The target is a PH domain-containing protein from Arenimonas.

Target sequence: MDERDEWLTRLRKMRLSWPVRCARTFTPEEMARLSEGLWPASLEDRWVVWHDAGLLRAWRGATGECIYEAELTVDDGGAGHCRILRVCDEPDMYTRSAADAGELDRFEGVLALLLGRRREAAA

Starting nanobody (VHH), with residues numbered sequentially along the chain: QVQLVESGGGLVRTGGSLRLSCAASGSNVDIFPAKWYRQAPGLQREWIATIPKGRPNEYASSVEGRFTGSRENEETVYLYLNNLEPEDTAVYYCEVFDLPSEEFYWGQGTQVTVSS

A model of the two together, with the target as the first chain:
Amino acid sequence: MDERDEWLTRLRKMRLSWPVRCARTFTPEEMARLSEGLWPASLEDRWVVWHDAGLLRAWRGATGECIYEAELTVDDGGAGHCRILRVCDEPDMYTRSAADAGELDRFEGVLALLLGRRREAAA
Amino acid sequence: QVQLVESGGGLVRTGGSLRLSCAASGSNVDIFPAKWYRQAPGLQREWIATIPKGRPNEYASSVEGRFTGSRENEETVYLYLNNLEPEDTAVYYCEVFDLPSEEFYWGQGTQVTVSS
Repeated sequence: MDERDEWLTRLRKMRLSWPVRCARTFTPEEMARLSEGLWPASLEDRWVVWHDAGLLRAWRGATGECIYEAELTVDDGGAGHCRILRVCDEPDMYTRSAADAGELDRFEGVLALLLGRRREAAA
Repeated sequence: QVQLVESGGGLVRTGGSLRLSCAASGSNVDIFPAKWYRQAPGLQREWIATIPKGRPNEYASSVEGRFTGSRENEETVYLYLNNLEPEDTAVYYCEVFDLPSEEFYWGQGTQVTVSS
């Protein structure tokens, strides 16, 4: 069983969610990287990030709980567009920021774990 | 198609009160959550209150204790502004998420002016 298959057996779907307006866009190159996903080698407190079938999700590695879920639409040029970021709304699992901007900032930090090469290249 | 209208703004003296209204209209409207923002001239838009369904409201520290949100029904929420100060002068905006359409809506805002 490869590393990704092992992760997939533990990752959970989001149950209760809080909707946050999102205007994040992804280049076709970023979309390809999101589809490859971020699959850490250990179960320590790290993130799993993966886009599959129009849904970009981020999970806590330690618990397998889905903290972020974004519905992406792909335009004719292959760029991805997010209009809703759904944030886990179960206080026992995740403490959501009162201000939506705080969650958007945290989501960007999580995405940077996978897309950091793009950030370095853009400098 | 949902239309969102903020109303209830106006000119009020320091220490006064206003009730702002955020009303959504359309077929089969059910808003959740409703979020209040304000923007003073030359400043960035500031989140001030969130009115969910069936859970306690959330407030920014700048307005907590003075502003109170309430939900009338699936289409309408209010923001009661009490003990107003000149620093509360701003355009107040409501942003809502409509559950059936899964879309965000906002209006053109309502002006609140607090005089000395």

All structures and binding effects described here are predicted by computation, and none has been measured.

## Mutant 1: F97Y

F97Y, in CDR3 of the nanobody, is predicted to diminish binding relative to the starting design. F97 rests against P19 and I84, two nonpolar residues on the target's strands. Tyrosine keeps both contacts and adds a hydrogen bond to target R86, while binder W47, in the framework, loses contact with target A98. The new bond brings no net benefit, perhaps because a hydroxyl must shed water to enter a largely nonpolar site. The starting design remains the current lead.

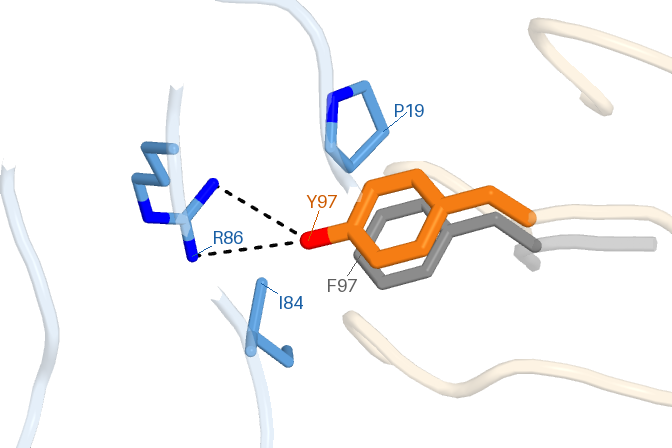
F97Y beside target P19, I84 and R86, with the old side chain in gray, the new one in orange and target residues in blue. The close-ups each come from a single predicted structure, whose polar contacts are dashed; the text goes by what most predictions agree on, which may be fewer bonds.

## Mutant 2: L99R

The CDR3 mutant L99R scores above the starting design. Neither leucine nor arginine makes a persistent contact with the target from this position, so the contacts do not explain the gain. Arginine generally tolerates solvent exposure better than leucine, which may be relevant. L99R is carried forward, and this mutant becomes the current lead.

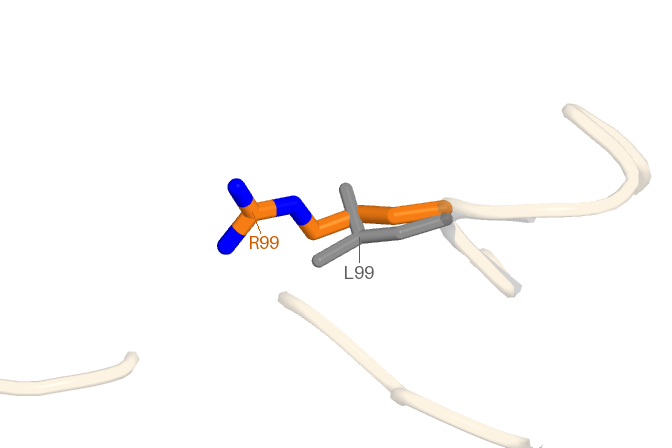
L99R in close-up, with no target residue near enough to be drawn.

## Mutant 3: P52E/E95W

With P52E in CDR2 and E95W in CDR3, the nanobody is far less likely to bind, by the model. In the current lead, binder P52 lies against target W18, and binder E95 forms a salt bridge with target R21. The mutant cannot be placed on the target with confidence. One substitution puts a charge beside an aromatic ring, and the other replaces a charged partner of R21 with a very bulky side chain. Either could be responsible, and both are dropped.

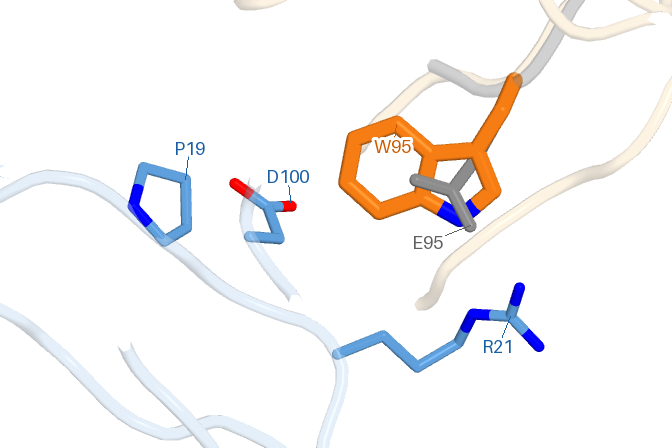
E95W laid onto the earlier design's pose, with target P19, R21 and D100.

## Mutant 4: E95Q

On its own, the CDR3 substitution E95Q is expected to reduce affinity. Binder E95 pairs with target R21 but also sits near the similarly charged target D100. Glutamine has almost the same shape without the charge, and it only grazes R21. The result suggests that attraction to R21 is worth more than relief from repulsion by D100. E95 is retained.

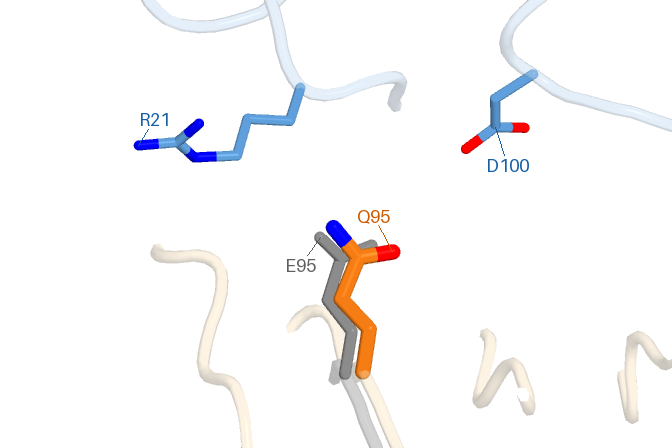
E95Q with target R21 and D100.

## Mutant 5: K35Y

K35Y, in CDR1, is expected to hurt binding. Lysine contacts target W18 and forms a salt bridge with D100, which lies in a target helix. Tyrosine hydrogen-bonds to both residues and stays against D100. Elsewhere, binder R99 reaches target P19 and binder E95 is no longer close to D100, but binder W47 loses both target A98 and A99. The large, rigid ring may shift the nanobody enough to loosen this framework contact. The current lead is unchanged.

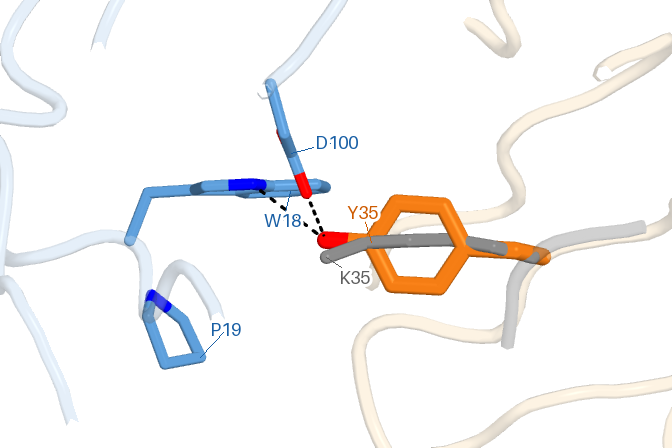
K35Y with target W18, P19 and D100.

## Mutant 6: E58R

The CDR2 charge reversal E58R scores about level with the current lead. Glutamate forms a salt bridge with target R96 and touches target A98, both in a loop. Arginine keeps only the A98 contact, while binder R55 gains one with target P91. The bridge to R96 therefore seems to add little, as is common for ion pairs exposed to water, although the new contact could offset some loss. The substitution is not adopted.

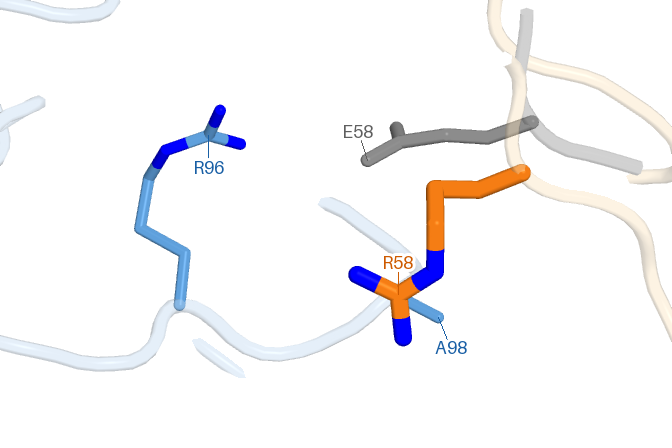
E58R with target R96 and A98.

## Mutant 7: F32L/F97I

Combining F32L in CDR1 with F97I in CDR3 is predicted to diminish binding sharply. Binder F32 only brushes target W18 and P19 in the current lead, and leucine makes no lasting contact. At binder position 97, isoleucine keeps P19 but loses target I84.

The rest of CDR3 also changes partners. R99 meets P19, E102 touches I84 and approaches the like-charged target E71, and E103 loses its salt bridge to target R83. Smaller aliphatic side chains may cover this surface less well than aromatic rings, but the two effects cannot be separated. Neither substitution is kept.

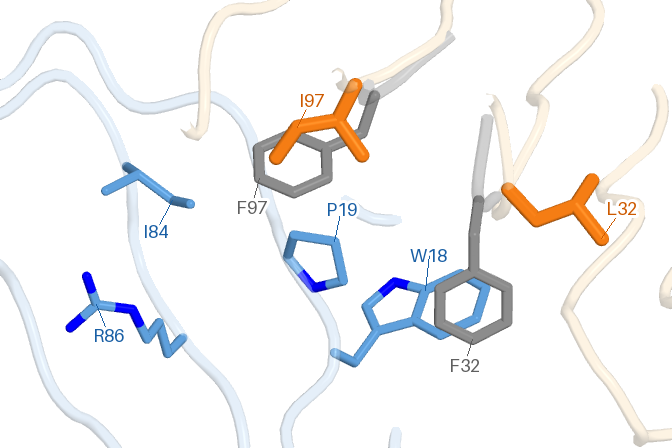
F32L/F97I with target W18, P19, I84 and R86.

## Mutant 8: R55Y

R55Y, in CDR2, makes the nanobody less likely to bind, by the model. Binder R55 forms a salt bridge with D89 in a target loop, despite lying near the positive target R96. Tyrosine removes both the attraction and the repulsion, leaving only a marginal contact with D89. As with binder E95, the ion pair appears to outweigh the nearby like charge. R55 stays.

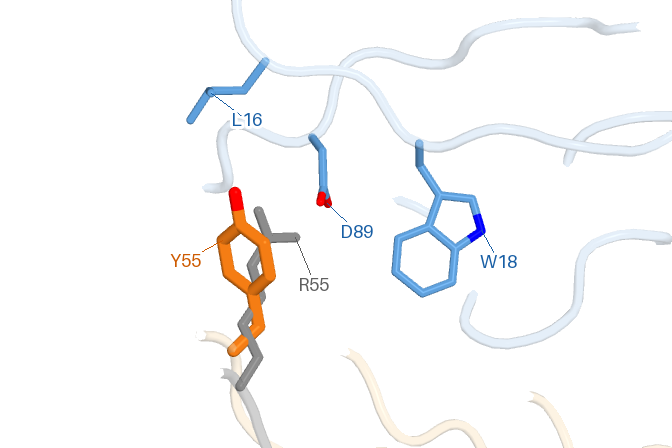
R55Y with target L16, W18 and D89.

## Mutant 9: F104Q

A large reduction in affinity is expected for F104Q in CDR3. Binder F104 lies across P19, V20 and R21, consecutive residues of one target strand. With glutamine, no reliable binding pose emerges. A flexible polar side chain probably cannot replace the broad nonpolar face that phenylalanine presents to this strand, which points to F104 as an anchor. The current lead is retained.

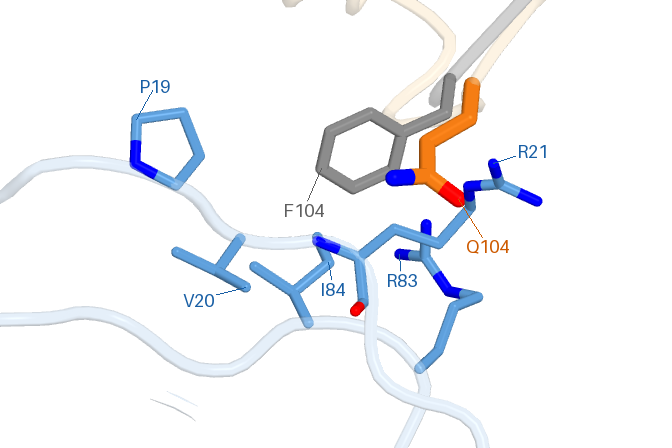
F104Q laid onto the earlier design's pose, with target P19, V20, R21, R83 and I84.

## Mutant 10: F97S

The CDR3 mutant F97S scores far below the current lead. Phenylalanine spans target P19 and I84, whereas the serine mutant has no dependable placement on the target. Serine is both small and polar, so it would leave this nonpolar patch uncovered and might also deprive CDR3 of internal support. The substitution is discarded.

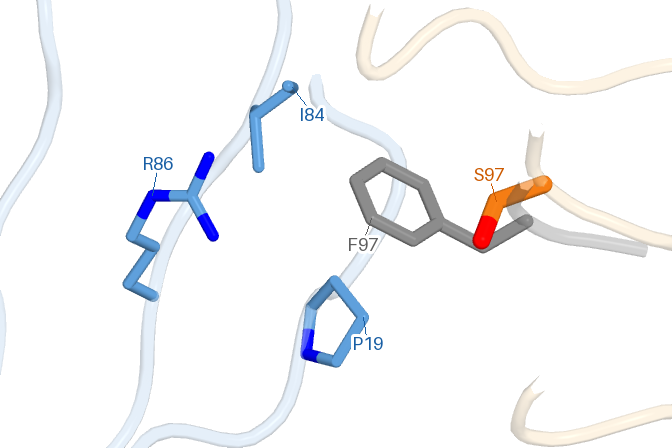
F97S laid onto the earlier design's pose, with target P19, I84 and R86.

## Mutant 11: P33Y/E58N

P33Y in CDR1, together with E58N in CDR2, is predicted to boost binding. Like the proline it replaces, Y33 contacts target W18 and P19, and it adds a hydrogen bond to the P19 backbone. N58 stays against target A98 but gives up the salt bridge to R96. Binder F32 now settles on P19 and binder E95 is no longer near target D100, while binder W47 loses A98 and binder F97 loses I84.

Tyrosine plausibly suits this site because it offers a ring to the nonpolar residues and a hydroxyl to the backbone. This mutant alone cannot assign the gain to either substitution. Both are carried forward in the new current lead.

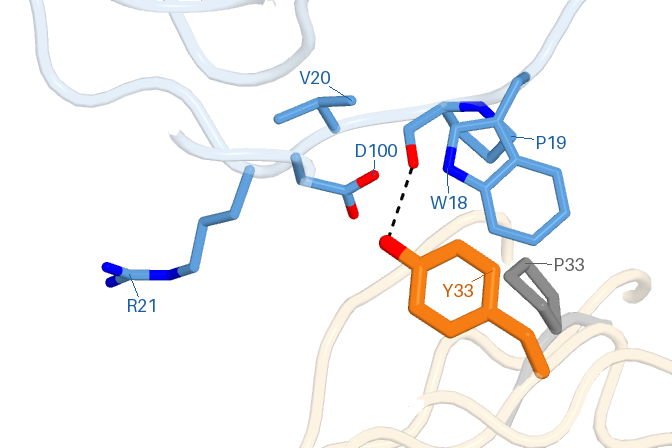
P33Y with target W18, P19, V20, R21 and D100.

## Mutant 12: F32Y/Y33V

The CDR1 pair F32Y/Y33V is expected to hurt binding. Y32 makes the same contacts with target W18 and P19 as F32. V33 keeps W18 but loses both the packing against P19 and the hydrogen bond to its backbone. Binder R99 also comes near the like-charged target R86. The shorter reach of valine is the more evident explanation, although a cost from F32Y cannot be excluded. The current lead keeps F32 and Y33.

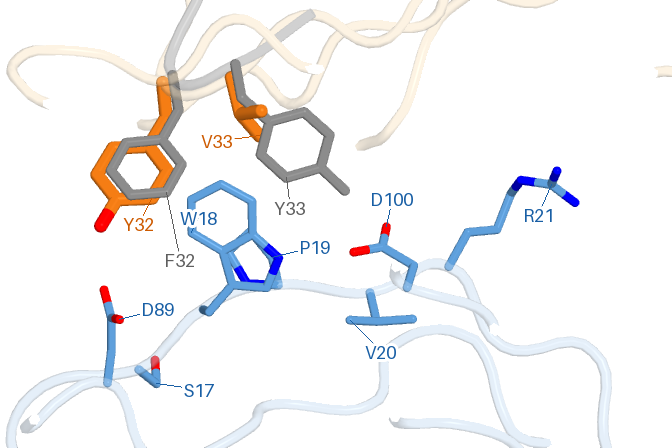
F32Y/Y33V with nearby target residues, including W18, P19, V20 and D100.

## Mutant 13: F104Y

With F104Y in CDR3, binding becomes much less likely, by the model. Tyrosine forms hydrogen bonds to the backbone of target P19, V20 and R21 and remains against V20 and R21, but it no longer packs against P19. Binder F97 regains target I84.

The contacts do not readily account for so large a drop. One possibility is that accommodating the hydroxyl displaces the ring from its best position over P19. As at binder position 97, added hydrogen bonds do not make tyrosine preferable to phenylalanine, and F104 is retained.

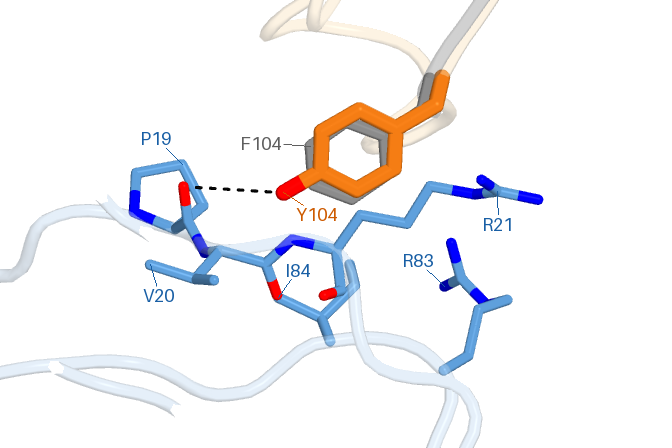
F104Y with target P19, V20, R21, R83 and I84.

## Mutant 14: E95N/F104I

E95N/F104I, both in CDR3, is expected to reduce affinity greatly. In the current lead, binder E95 makes only slight contact with target R21, while F104 covers target P19, V20 and R21. The mutant yields no convincing bound arrangement. Isoleucine is nonpolar but lacks a flat ring, and asparagine is shorter than glutamate and uncharged. Both positions have already proved sensitive to single substitutions, so the loss cannot be assigned to one of them. Neither change is kept.

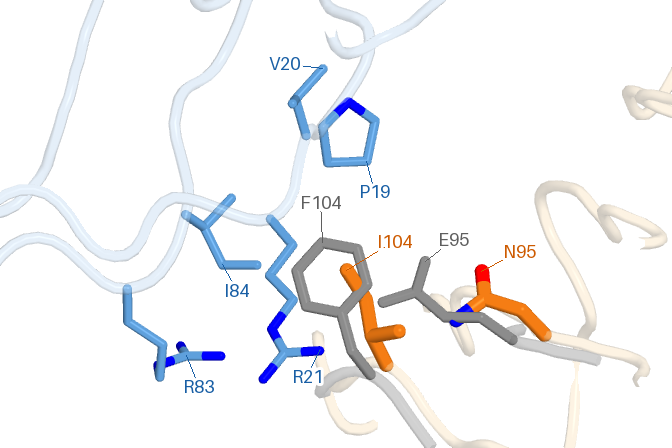
E95N/F104I with target P19, V20, R21, R83 and I84.

## Mutant 15: K35N

The CDR1 substitution K35N is expected to enhance affinity. The salt bridge from lysine to target D100 becomes a hydrogen bond from asparagine, and binder Y33 now also touches and hydrogen-bonds to D100. Against this, binder E95 is again near D100, and binder E102 loses a backbone hydrogen bond to target R83.

The shorter side chain may leave room for Y33 to share the aspartate. This would also fit the poorer result for bulky K35Y, although that mutant still had proline at position 33. K35N is carried forward into the new current lead.

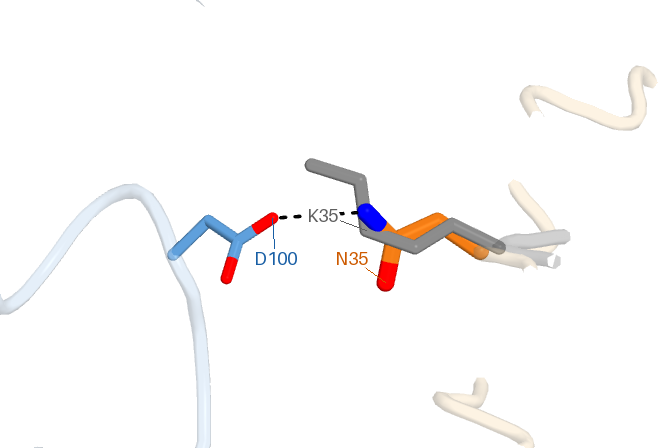
K35N with target D100.

## Mutant 16: Y33D

Y33D, in CDR1, is predicted to diminish binding severely. Binder Y33 packs against target W18, P19 and D100 and hydrogen-bonds to both the P19 backbone and D100. Aspartate loses all of these and instead forms a salt bridge with target R96.

Other contacts shift as well. Binder T50 leaves W18, R55 reaches target P91 and the D89 backbone, F97 regains target I84, and R99 is no longer near target R86. These changes evidently do not compensate for replacing a large ring with a small acid close to the acidic D100. Y33 is retained.

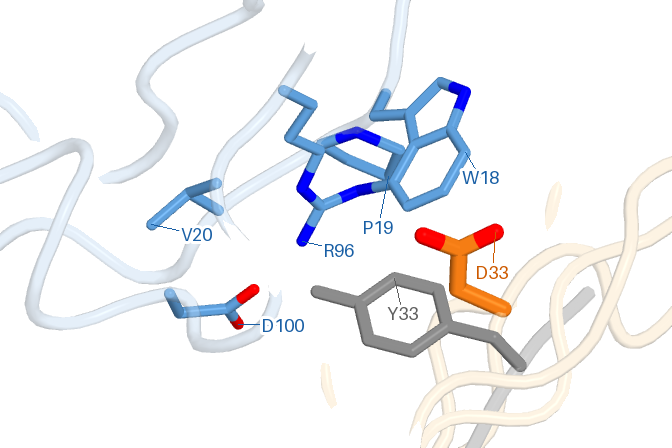
Y33D with target W18, P19, V20, R96 and D100.

## Mutant 17: N58E

Restoring the original CDR2 residue with N58E leaves predicted binding essentially unchanged. Both side chains touch target A98, and glutamate does not recover its earlier salt bridge to target R96. Together with E58R, this indicates a tolerant position and suggests that P33Y supplied most of the gain in mutant 11. The current lead keeps N58.

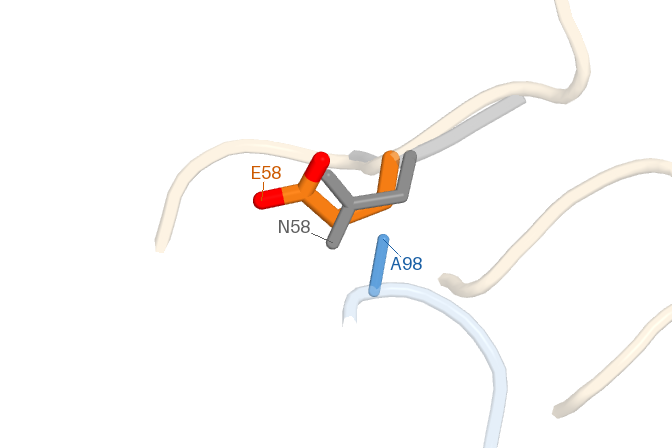
N58E with target A98.

## Mutant 18: F97A

F97A, in CDR3, scores far below the current lead. Binder F97 rests on target P19, whereas alanine has no sustained contact with the target. The like-charge approaches of binder R55 to target R96 and of binder R99 to target R86 disappear, without rescuing the mutant. Since alanine is nonpolar, the result suggests that this position needs size as well as hydrophobicity. The substitution is not adopted.

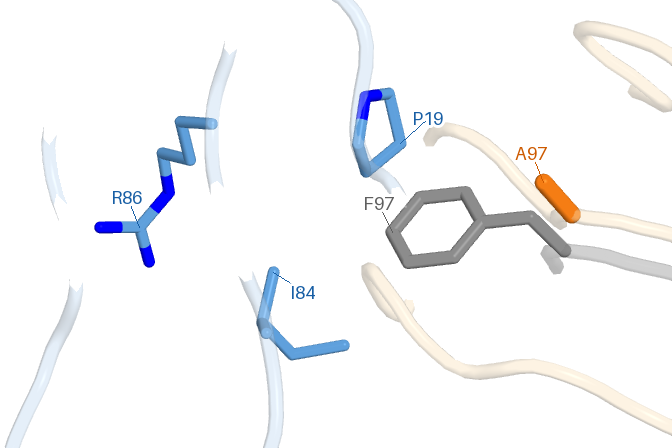
F97A with target P19, I84 and R86.

## Final design and target preferences

The best design overall is mutant 15, which carries P33Y/K35N/E58N/L99R. It scores far above the starting nanobody, and its interface is modelled with confidence.

Final sequence: QVQLVESGGGLVRTGGSLRLSCAASGSNVDIFYANWYRQAPGLQREWIATIPKGRPNNYASSVEGRFTGSRENEETVYLYLNNLEPEDTAVYYCEVFDRPSEEFYWGQGTQVTVSS

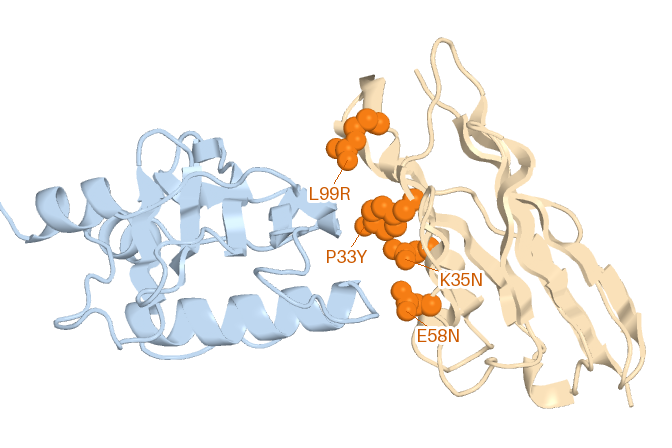
The whole final complex, with the target in pale blue, the binder in pale orange and side chains that differ from the start as orange spheres.

The predictions favor aromatic coverage of the target strand from W18 to R21. Binder F104 lies across P19, V20 and R21 and reaches I84, while F97 rests on P19. Phenylalanine is preferred over every alternative tried at both positions, including tyrosine. At binder position 33, tyrosine is favored, covering W18 and P19 while hydrogen-bonding to the P19 backbone and D100. Beside it, a compact polar asparagine at position 35 is preferred as a second partner for D100.

Around this core, the predictions favor an acid at binder position 95 for target R21 and arginine at position 55 for target D89. Position 58 accepts acidic, basic or neutral polar side chains, and arginine is preferred to leucine at position 99 for reasons the contacts do not reveal. Binder E102 and E103 pair with target R86 and R83, and F32, W47, T50, P52 and W106 add packing, but none of these was tested alone.

The changes to avoid, by the model, are shrinking or adding polar groups to F97 and F104, placing an acid at position 33 or a bulky ring at position 35, and removing the charge of E95 or R55. An extra hydrogen bond or salt bridge is not expected to help when it comes at the expense of packing on W18 and P19.